Target, the CsbD-like domain-containing protein from Flavobacteriaceae: MGEKWQKKGNLICTFNQRILKLKIMNNDQLEGKWKQIKGSFKQKYGDLTDDDTTYTEGKFDELLGRLQEKTGRGKEELKREIDNW

Starting antibody Fv, with each chain numbered sequentially: VH: EVQLQESGPSLVKPSQTLSLTCSVTGDSITSYAWSWIRKFPGNKLEYMGYIDASGGTLYHPSLKSRISITRDTSKNQYYLQLNSVTTEDTATYYCARFIFSYWGQGTSVTVSS VL: DIVLTQSPATLSVTPGDSVSLSCRASQSVGSSLHWYQQKSHESPRLLIKYASTLESGIPSRFSGSGSGTDFTLSINSVETEDFGMYFCQQTYYYLYTFGGGTKLEIK

The two are predicted to dock like this:
């Protein structure tokens, strides 16, 4: 009983740490995060307007493209910034 | 309609500074990121860097010691300076709104004695 | 840096032929791969944005497909104005990079 738990716990912990290190949220997860943080994101990038951040729900990747044209930043960089907000 | 036009010398001597201007109409240079891109003889395209809506810049790593991208918002212009040029800097230089659809016509620059 | 490898380097065709141009990325760029046409003495012209989205004003004989590392530009029934250079370009990672190009020429 204790031996099983320790082995499973160690494997799960190591696996989760490697997954967290290598994984960025998918677009649905990023869209959910964006809805929570967009106010402070726009404040950090003070030139962004409401029109710049308007998008059709489910088409979050189109928003990322528009943000890229305004900021010059790579799409991977934008995804990572939103993920880590 | 957004339009971009490059201007500057077509001939520059080695070791001198190449200075180009991009004049923008139909859009404010504070509304987007604005790029310099060059095409070498042999059809190789190279992204040189950008100036963003806030005036921040990011450069090609191999150019960062020689390149400067600046702007004048009152003239709606942005600029490329490339120091210590060699014949390897001979290229057609383009300005662009980010990349994608809005490019200048390009200006051919030869570096030669 | 992301290397984009285009093939073939030159493609010789007769007007009316249908062709496919390849772009392979050294690592995944998702769908952030774009296609440009450049004719002699002109600036690049955007054809396809984000792998498959046709740019406004571009004829429907152009189409794009792919994601990740393997991308294709297709031209259905090549017209005489289509001859020139074709470049792929990625915006997923900075530094933004271009492919080496495919020259489409008359046979």
């Amino acid at each position: 009983m204790g031996e099983k738990w320790q082995k499973k716990g160690n494997l799960i912990c190591t696996f989760n740490q490697r997954i967290l290190k290598l994984k960025i949220m998918n677009n649905d997860q990023l869209e959910g995060k964006w809805k929570q943080i967009k106010g402070s994101f726009k404040q950090k990038y003070g030139d962004l307007t409401d029109d710049d951040t308007t998008y059709t729900e489910g088409k979050f990747d189109e928003l990322l493209g528009r943000l890229q044209e305004k900021t010059g930043r790579g799409k991977e960089e934008l995804k990572r910034e939103i993920d880590n907000w | 309609e957004v339009q971009l036009q490059e201007s500057g010398p077509s001939l520059v001597k080695p070791s001198q500074t190449l200075s180009l201007t991009c004049s923008v109409t139909g859009d404010s240079i504070t509304s987007y990121a604005w790029s310099w891109i060059r095409k070498f003889p042999g059809n190789k395209l190279e992204y040189m860097g950008y100036i963003d809506a806030s005036g921040g810049t990011l450069y090609h790593p191999s150019l960062k010691s020689r390149i400067s991208i600046t702007r004048d918002t009152s003239k709606n212009q942005y600029y490329l300076q490339l120091n210590s040029v060699t014949t390897e800097d001979t290229a057609t230089y383009y300005c662009a709104r980010f990349i994608f659809s809005y490019w200048g016509q390009g200006t051919s620059v030869t570096v030669s004695s | 840096d992301i290397v984009l490898t285009q093939s073939p380097a030159t493609l010789s065709v007769t007007p009316g032929d249908s062709v496919s141009l390849s772009c392979r990325a050294s690592q995944s760029v998702g769908s952030s791969l774009h296609w440009y046409q450049q004719k002699s003495h002109e600036s690049p012209r955007l054809l396809i944005k984000y792998a498959s989205t046709l740019e406004s004003g571009i004829p429907s004989r152009f189409s794009g497909s792919g994601s990740g590392t393997d991308f294709t530009l297709s031209i259905n029934s090549v017209e005489t104005e289509d001859f020139g250079m074709y470049f792929c370009q990625q915006t997923y990672y900075y530094l933004y990079t271009f492919g080496g190009g495919t020259k489409l020429e008359i046979k």

All structures and changes in binding described here were computed, not measured.

## Trial 1

Heavy p.Asp52Asn and p.Ser54Gly (CDR-H2), with light p.Tyr94Asp (CDR-L3), strengthened predicted binding and became the reference. Light Tyr94 had made no steady contact, whereas Asp94 formed a salt bridge with target Arg73 and hydrogen-bonded to Gly74 and Glu77, despite the latter's like charge. Heavy Asn52 turned a marginal contact into packing on target Tyr45 and Thr71 and a bond to the Thr71 backbone. Heavy Gly54 only grazed the target. Individual contributions were not separated.

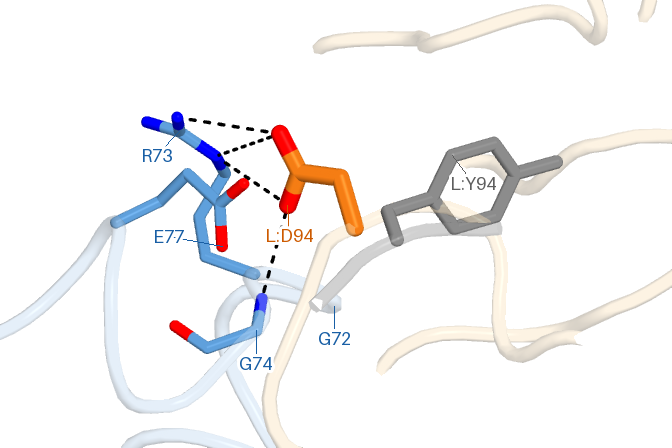
Light p.Tyr94Asp near target Arg73, Gly74 and Glu77, with the old side chain gray, the new one orange and target residues blue. Each close-up shows one of several predicted models, with close polar atoms joined by dashes; only those that persist from model to model count as bonds in the text.

## Trial 2

With heavy p.Phe100Ile (CDR-H3) and light p.Tyr92Phe (CDR-L3), the modelled interface deteriorated, and the reference was kept. Heavy Ile100 packed more closely on target Glu69. Light Phe92 retained its backbone bonds but lost the hydrogen bond to target Glu76 and the packing on Lys75, so the missing hydroxyl may have contributed.

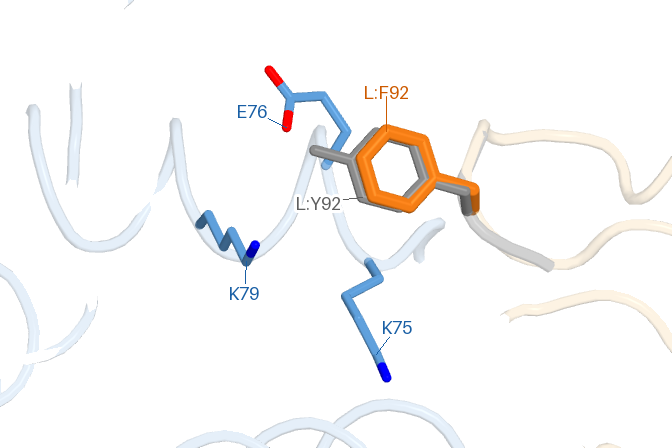
Light p.Tyr92Phe beside target Lys75, Glu76 and Lys79.

## Trial 3

Light p.Tyr96Leu (CDR-L3) was superior by the score and joined the reference. Tyr96 had packed on target Gly72 and Arg73 and bonded to their backbone, while Leu96 merely brushed Gly74. Heavy Arg97 gained a salt bridge with target Glu69. The smaller side chain may have let the target loop settle better, although the local contacts alone did not explain the gain.

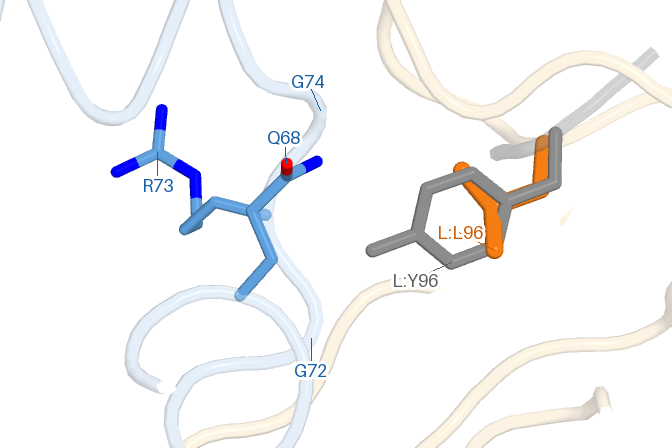
Light p.Tyr96Leu near target Gly72, Arg73 and Gly74.

## Trial 4

Light p.Leu95Pro (CDR-L3) was predicted to be harmless but was not adopted. Neither residue made steady contact with the target, and the loop apparently tolerated proline's rigidity here.

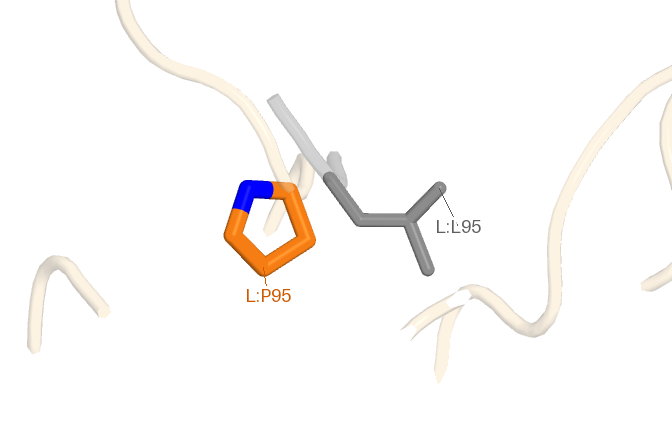
Light p.Leu95Pro, with no target residue close enough to be drawn.

## Trial 5

Combining heavy p.Ser28Asp (CDR-H1) and p.Gly54Tyr with light p.Tyr92Ala weakened predicted binding, so the reference stood. Light Ala92 kept only its backbone bonds to target Lys75 and Glu76. Heavy Tyr54 packed on target Tyr45 and Lys70, but heavy Asn52 lost its own hold on Tyr45, and heavy Asp28 gave up a faint contact with target Asp47. The new packing probably could not offset these losses.

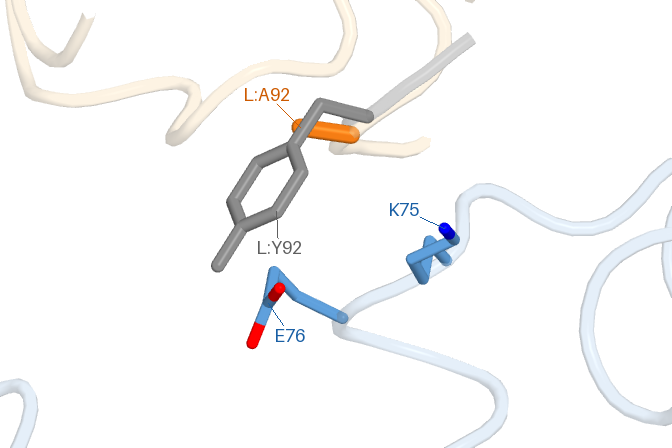
Light p.Tyr92Ala beside target Lys75 and Glu76.

## Trial 6

Heavy p.Ser28Thr and p.Asn52Trp with light p.Asp94Trp were far inferior by the score and were discarded. The complex could not be modelled with confidence, leaving the new contacts unknown. Tryptophan may have been too bulky to replace the small polar residues that had bonded to the backbone of target Thr71 and Gly74.

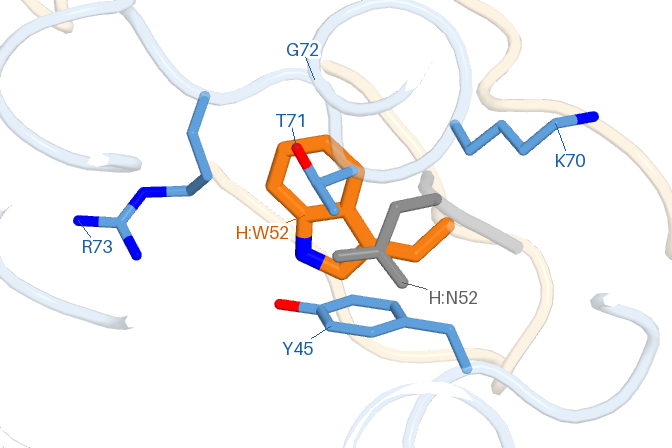
Heavy p.Asn52Trp, laid onto the earlier design's pose, near target Tyr45, Thr71 and Arg73.

## Trial 7

Light p.Thr91Tyr (CDR-L3) made predicted binding much weaker and was rejected. Tyr91 kept the backbone bonds to target Gln68 and Lys75 and added packing on Gln68. However, heavy Thr30, Ala33 and Arg97 lost polar contacts with target Asp47, Lys70 and Glu69, respectively. The larger side chain may have shifted the target against the heavy chain.

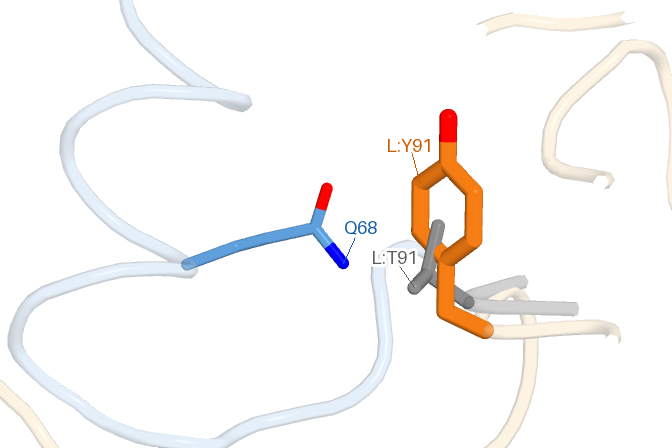
Light p.Thr91Tyr beside target Gln68.

## Trial 8

After light p.Tyr93Phe (CDR-L3), the modelled interface was essentially unchanged, and the reference remained. Both rings packed on target Glu76, suggesting that this hydroxyl was dispensable.

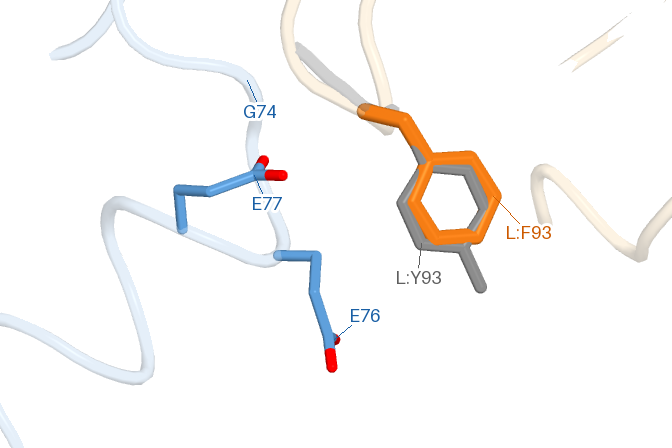
Light p.Tyr93Phe near target Gly74, Glu76 and Glu77.

## Trial 9

Heavy p.Tyr32Trp (CDR-H1), p.Gly54Tyr and p.Arg97Thr (CDR-H3) were together predicted to be very harmful and were dropped. Heavy Trp32 packed on target Glu69 and Lys70 as tyrosine had, while heavy Thr97 lost the salt bridge with Glu69. Heavy Tyr54 again packed on target Tyr45 as heavy Asn52 lost that contact, suggesting competition for the same surface.

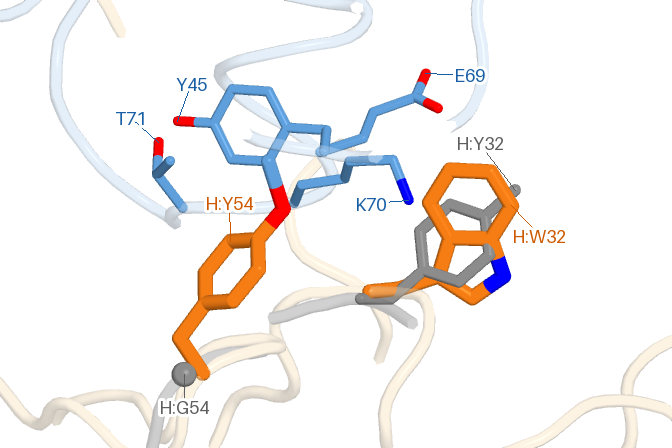
Heavy p.Gly54Tyr and p.Tyr32Trp near target Tyr45, Glu69 and Lys70, with the old binder laid onto the new pose.

## Trial 10

The modelled interface deteriorated sharply with heavy p.Ala33Pro (CDR-H1) and p.Phe100Val, and neither was kept. Heavy Pro33 packed on target Lys70, Thr71 and Gly72 but lost alanine's backbone bonds to Glu69 and Lys70, consistent with proline's lack of an amide hydrogen. The shorter heavy Val100 no longer packed on target Glu69, and neighboring CDR-H1 contacts also disappeared.

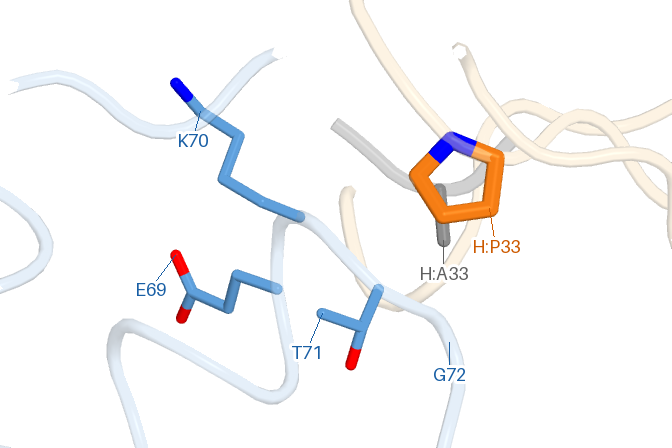
Heavy p.Ala33Pro near target Glu69, Lys70, Thr71 and Gly72.

## Trial 11

Light p.Thr91Ile with p.Asp94Glu gave much weaker predicted binding, leaving the reference in place. Light Ile91 lost the backbone bond to target Lys75. Light Glu94 preserved the salt bridge with target Arg73 but not the bond to the Gly74 backbone, perhaps because of its extra length. Matching the charge was not enough in this pairing.

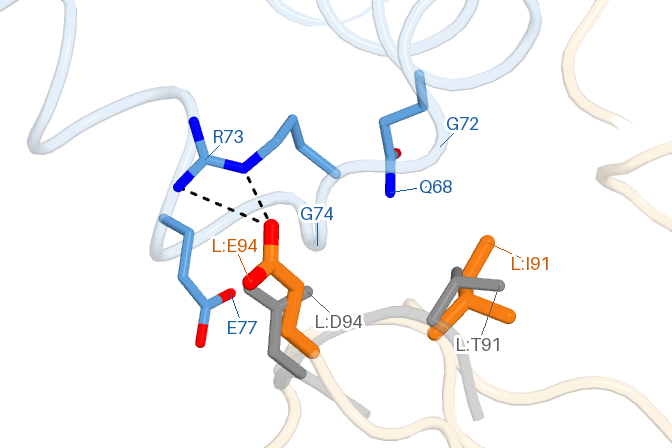
Light p.Asp94Glu and p.Thr91Ile near target Gln68, Arg73, Gly74 and Glu77.

## Trial 12

The framework mutation light p.Lys49Arg left predicted binding about the same and was not retained. Both basic side chains lay at the limit of contact with target Glu69.

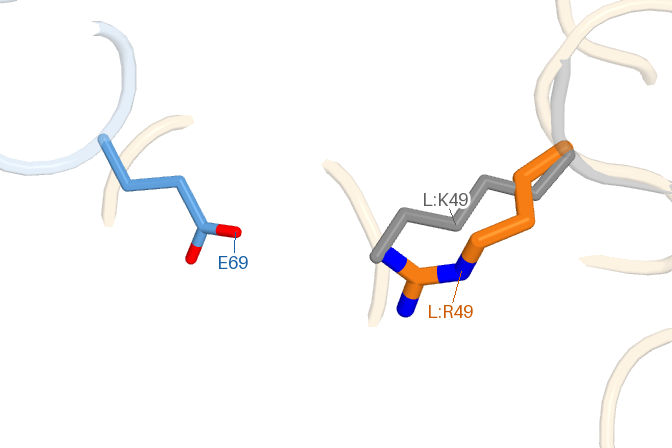
Light p.Lys49Arg near target Glu69.

## Trial 13

Heavy p.Asn52Gln with light p.Tyr92Gly proved far inferior by the score and was set aside. Heavy Gln52 still bonded to target Thr71 but no longer packed on Tyr45. Light Gly92 added a backbone bond to target Glu77 while losing all side-chain contact with Lys75 and Glu76. Either loss could have mattered, as could glycine's flexibility.

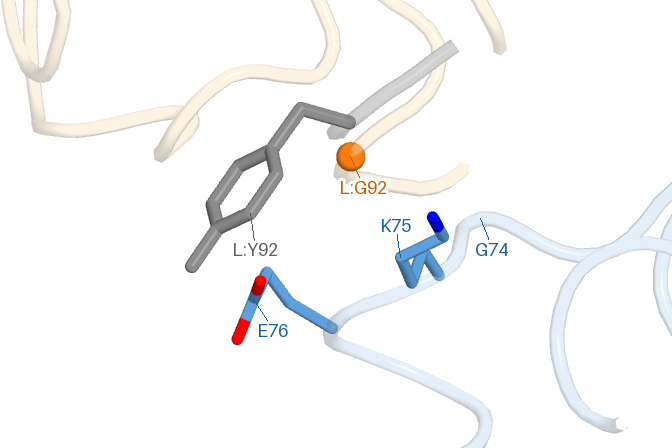
Light p.Tyr92Gly beside target Gly74, Lys75 and Glu76.

## Trial 14

Heavy p.Ala53Thr and p.Leu58Gly (both CDR-H2) improved the modelled interface and entered the reference. Heavy Ala53 had packed on target Tyr45 and made a backbone bond to Lys70. Thr53 kept that bond, added bonds to the backbone of Tyr45 and Lys70, and packed on Leu48 and Lys70. Heavy position 58 made no steady contact either way, making threonine's hydroxyl and methyl the likelier, though unisolated, cause. The gain came despite lost contacts, including the salt bridge from heavy Arg97.

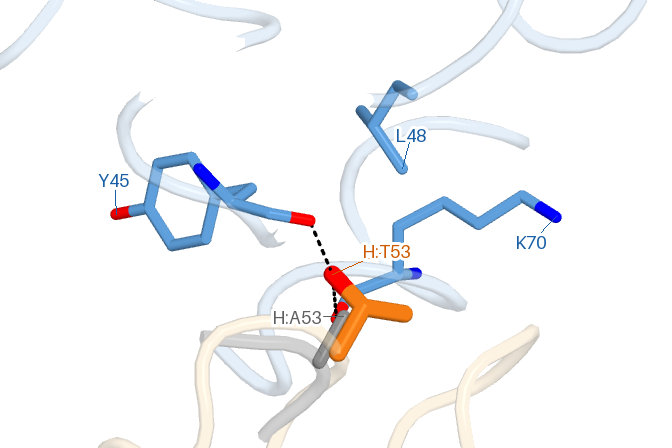
Heavy p.Ala53Thr among target Tyr45, Leu48 and Lys70.

## Trial 15

Heavy p.Tyr50Phe (CDR-H2), with light p.Tyr50Asp (CDR-L2) and p.Asp94Asn, was predicted to be harmful, and the reference was kept. Heavy Phe50 still packed on target Gly72, whereas light Asp50 lost faint contacts with target Gly65, Gln68 and Lys75. Light Asn94 kept the bond to target Gly74 but lost the Arg73 salt bridge. The cost could not be assigned to one mutation.

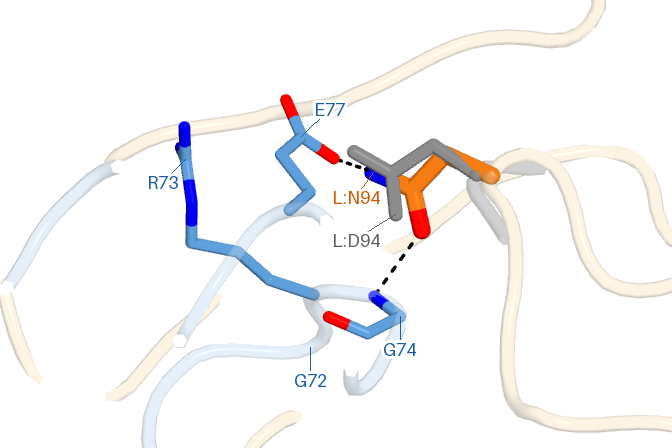
Light p.Asp94Asn near target Arg73, Gly74 and Glu77.

## Trial 16

Predicted binding was far weaker with heavy p.Ala33Ile and p.Asn52Tyr, which were discarded. No reliable pose emerged. The original residues had bonded to the backbone of target Glu69 and Thr71, respectively, and larger side chains may have prevented that close approach.

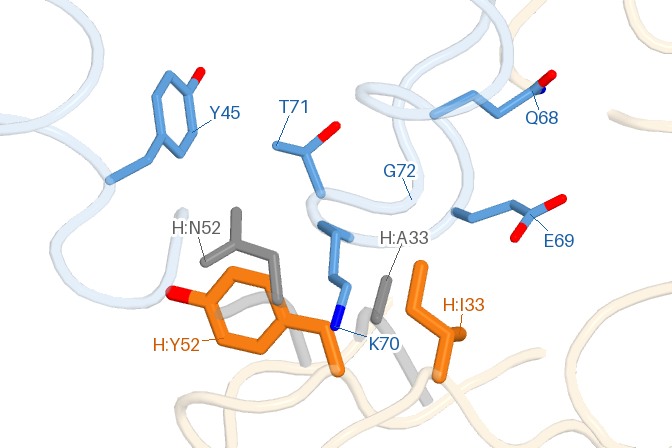
Heavy p.Asn52Tyr and p.Ala33Ile near target Tyr45, Glu69 and Thr71.

## Trial 17

Heavy p.Tyr32Arg with light p.Thr91Ile caused a large deterioration in the modelled interface and was rejected. Heavy Arg32 added a salt bridge with target Glu69, and light Ile91 kept both backbone bonds. However, heavy Thr53 and Phe100 lost their packing on target Leu48 and Glu69, respectively. As in trials 7 and 11, a larger residue at light 91 accompanied altered heavy-chain contacts, suggesting limited room there.

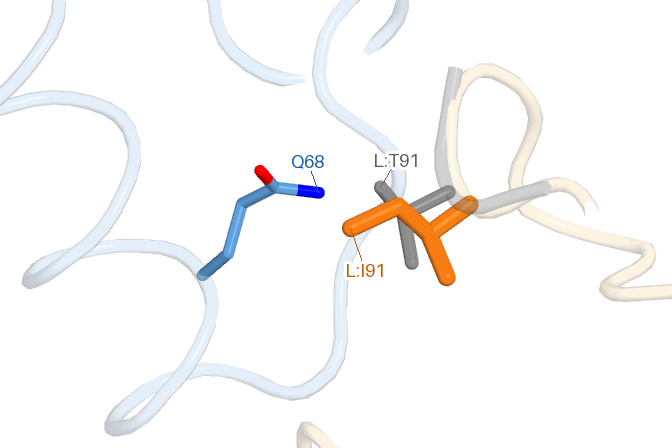
Light p.Thr91Ile beside target Gln68.

## Trial 18

Light p.Tyr93His with p.Asp94Asn was predicted to be harmless but did not replace the reference. Light His93 traded packing on target Glu76 for a hydrogen bond, while light Tyr92 lost its side-chain bond to that residue. Light Asn94 again kept the bond to target Gly74 without the Arg73 salt bridge. That bridge therefore seemed dispensable, unless histidine compensated.

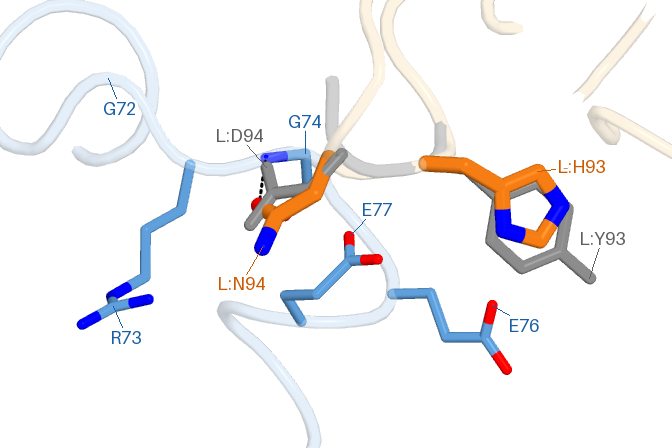
Light p.Asp94Asn and p.Tyr93His near target Arg73, Gly74, Glu76 and Glu77.

## Final design and target preferences

The best design was the reference from trial 14, with a confidently modelled interface and much stronger predicted binding than the start. It carried heavy p.Asp52Asn, p.Ala53Thr, p.Ser54Gly and p.Leu58Gly, and light p.Tyr94Asp and p.Tyr96Leu.

Final sequence: VH: EVQLQESGPSLVKPSQTLSLTCSVTGDSITSYAWSWIRKFPGNKLEYMGYINTGGGTGYHPSLKSRISITRDTSKNQYYLQLNSVTTEDTATYYCARFIFSYWGQGTSVTVSS VL: DIVLTQSPATLSVTPGDSVSLSCRASQSVGSSLHWYQQKSHESPRLLIKYASTLESGIPSRFSGSGSGTDFTLSINSVETEDFGMYFCQQTYYDLLTFGGGTKLEIK

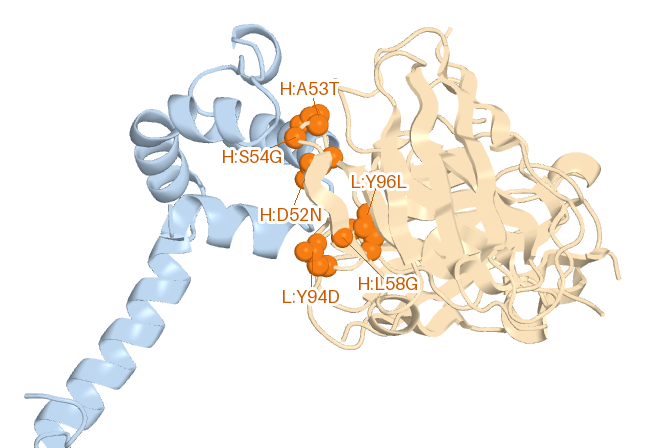
The final complex, with the target pale blue, the binder pale orange and side chains that differ from the start as orange spheres.

The predictions favored compact residues that hydrogen-bond to the target's backbone from Gln68 to Glu77. On the heavy chain, these were Ala33 with its free amide, Asn52 against target Tyr45 and Thr71, and Thr53 against Tyr45, Leu48 and Lys70. On the light chain, they were Thr91 and a short polar residue, Asp or possibly Asn, at 94. Aromatic packing came from heavy Tyr32, Phe98 and Phe100 around target Glu69, heavy Tyr50 on Gly72, and light Tyr92 on Lys75 and Glu76. Leucine was preferred to tyrosine at light 96, while light 49, 93 and 95 tolerated the substitutions tried.

The predictions argued against enlarging light 91. With less certainty, because the mutations came in groups, they also disfavored proline or bulk at heavy 33, larger residues at heavy 52, heavy 54 or light 94, and replacing light Tyr92 or heavy Phe100. Extra packing or a new salt bridge was not favored when it came at the expense of the existing fit.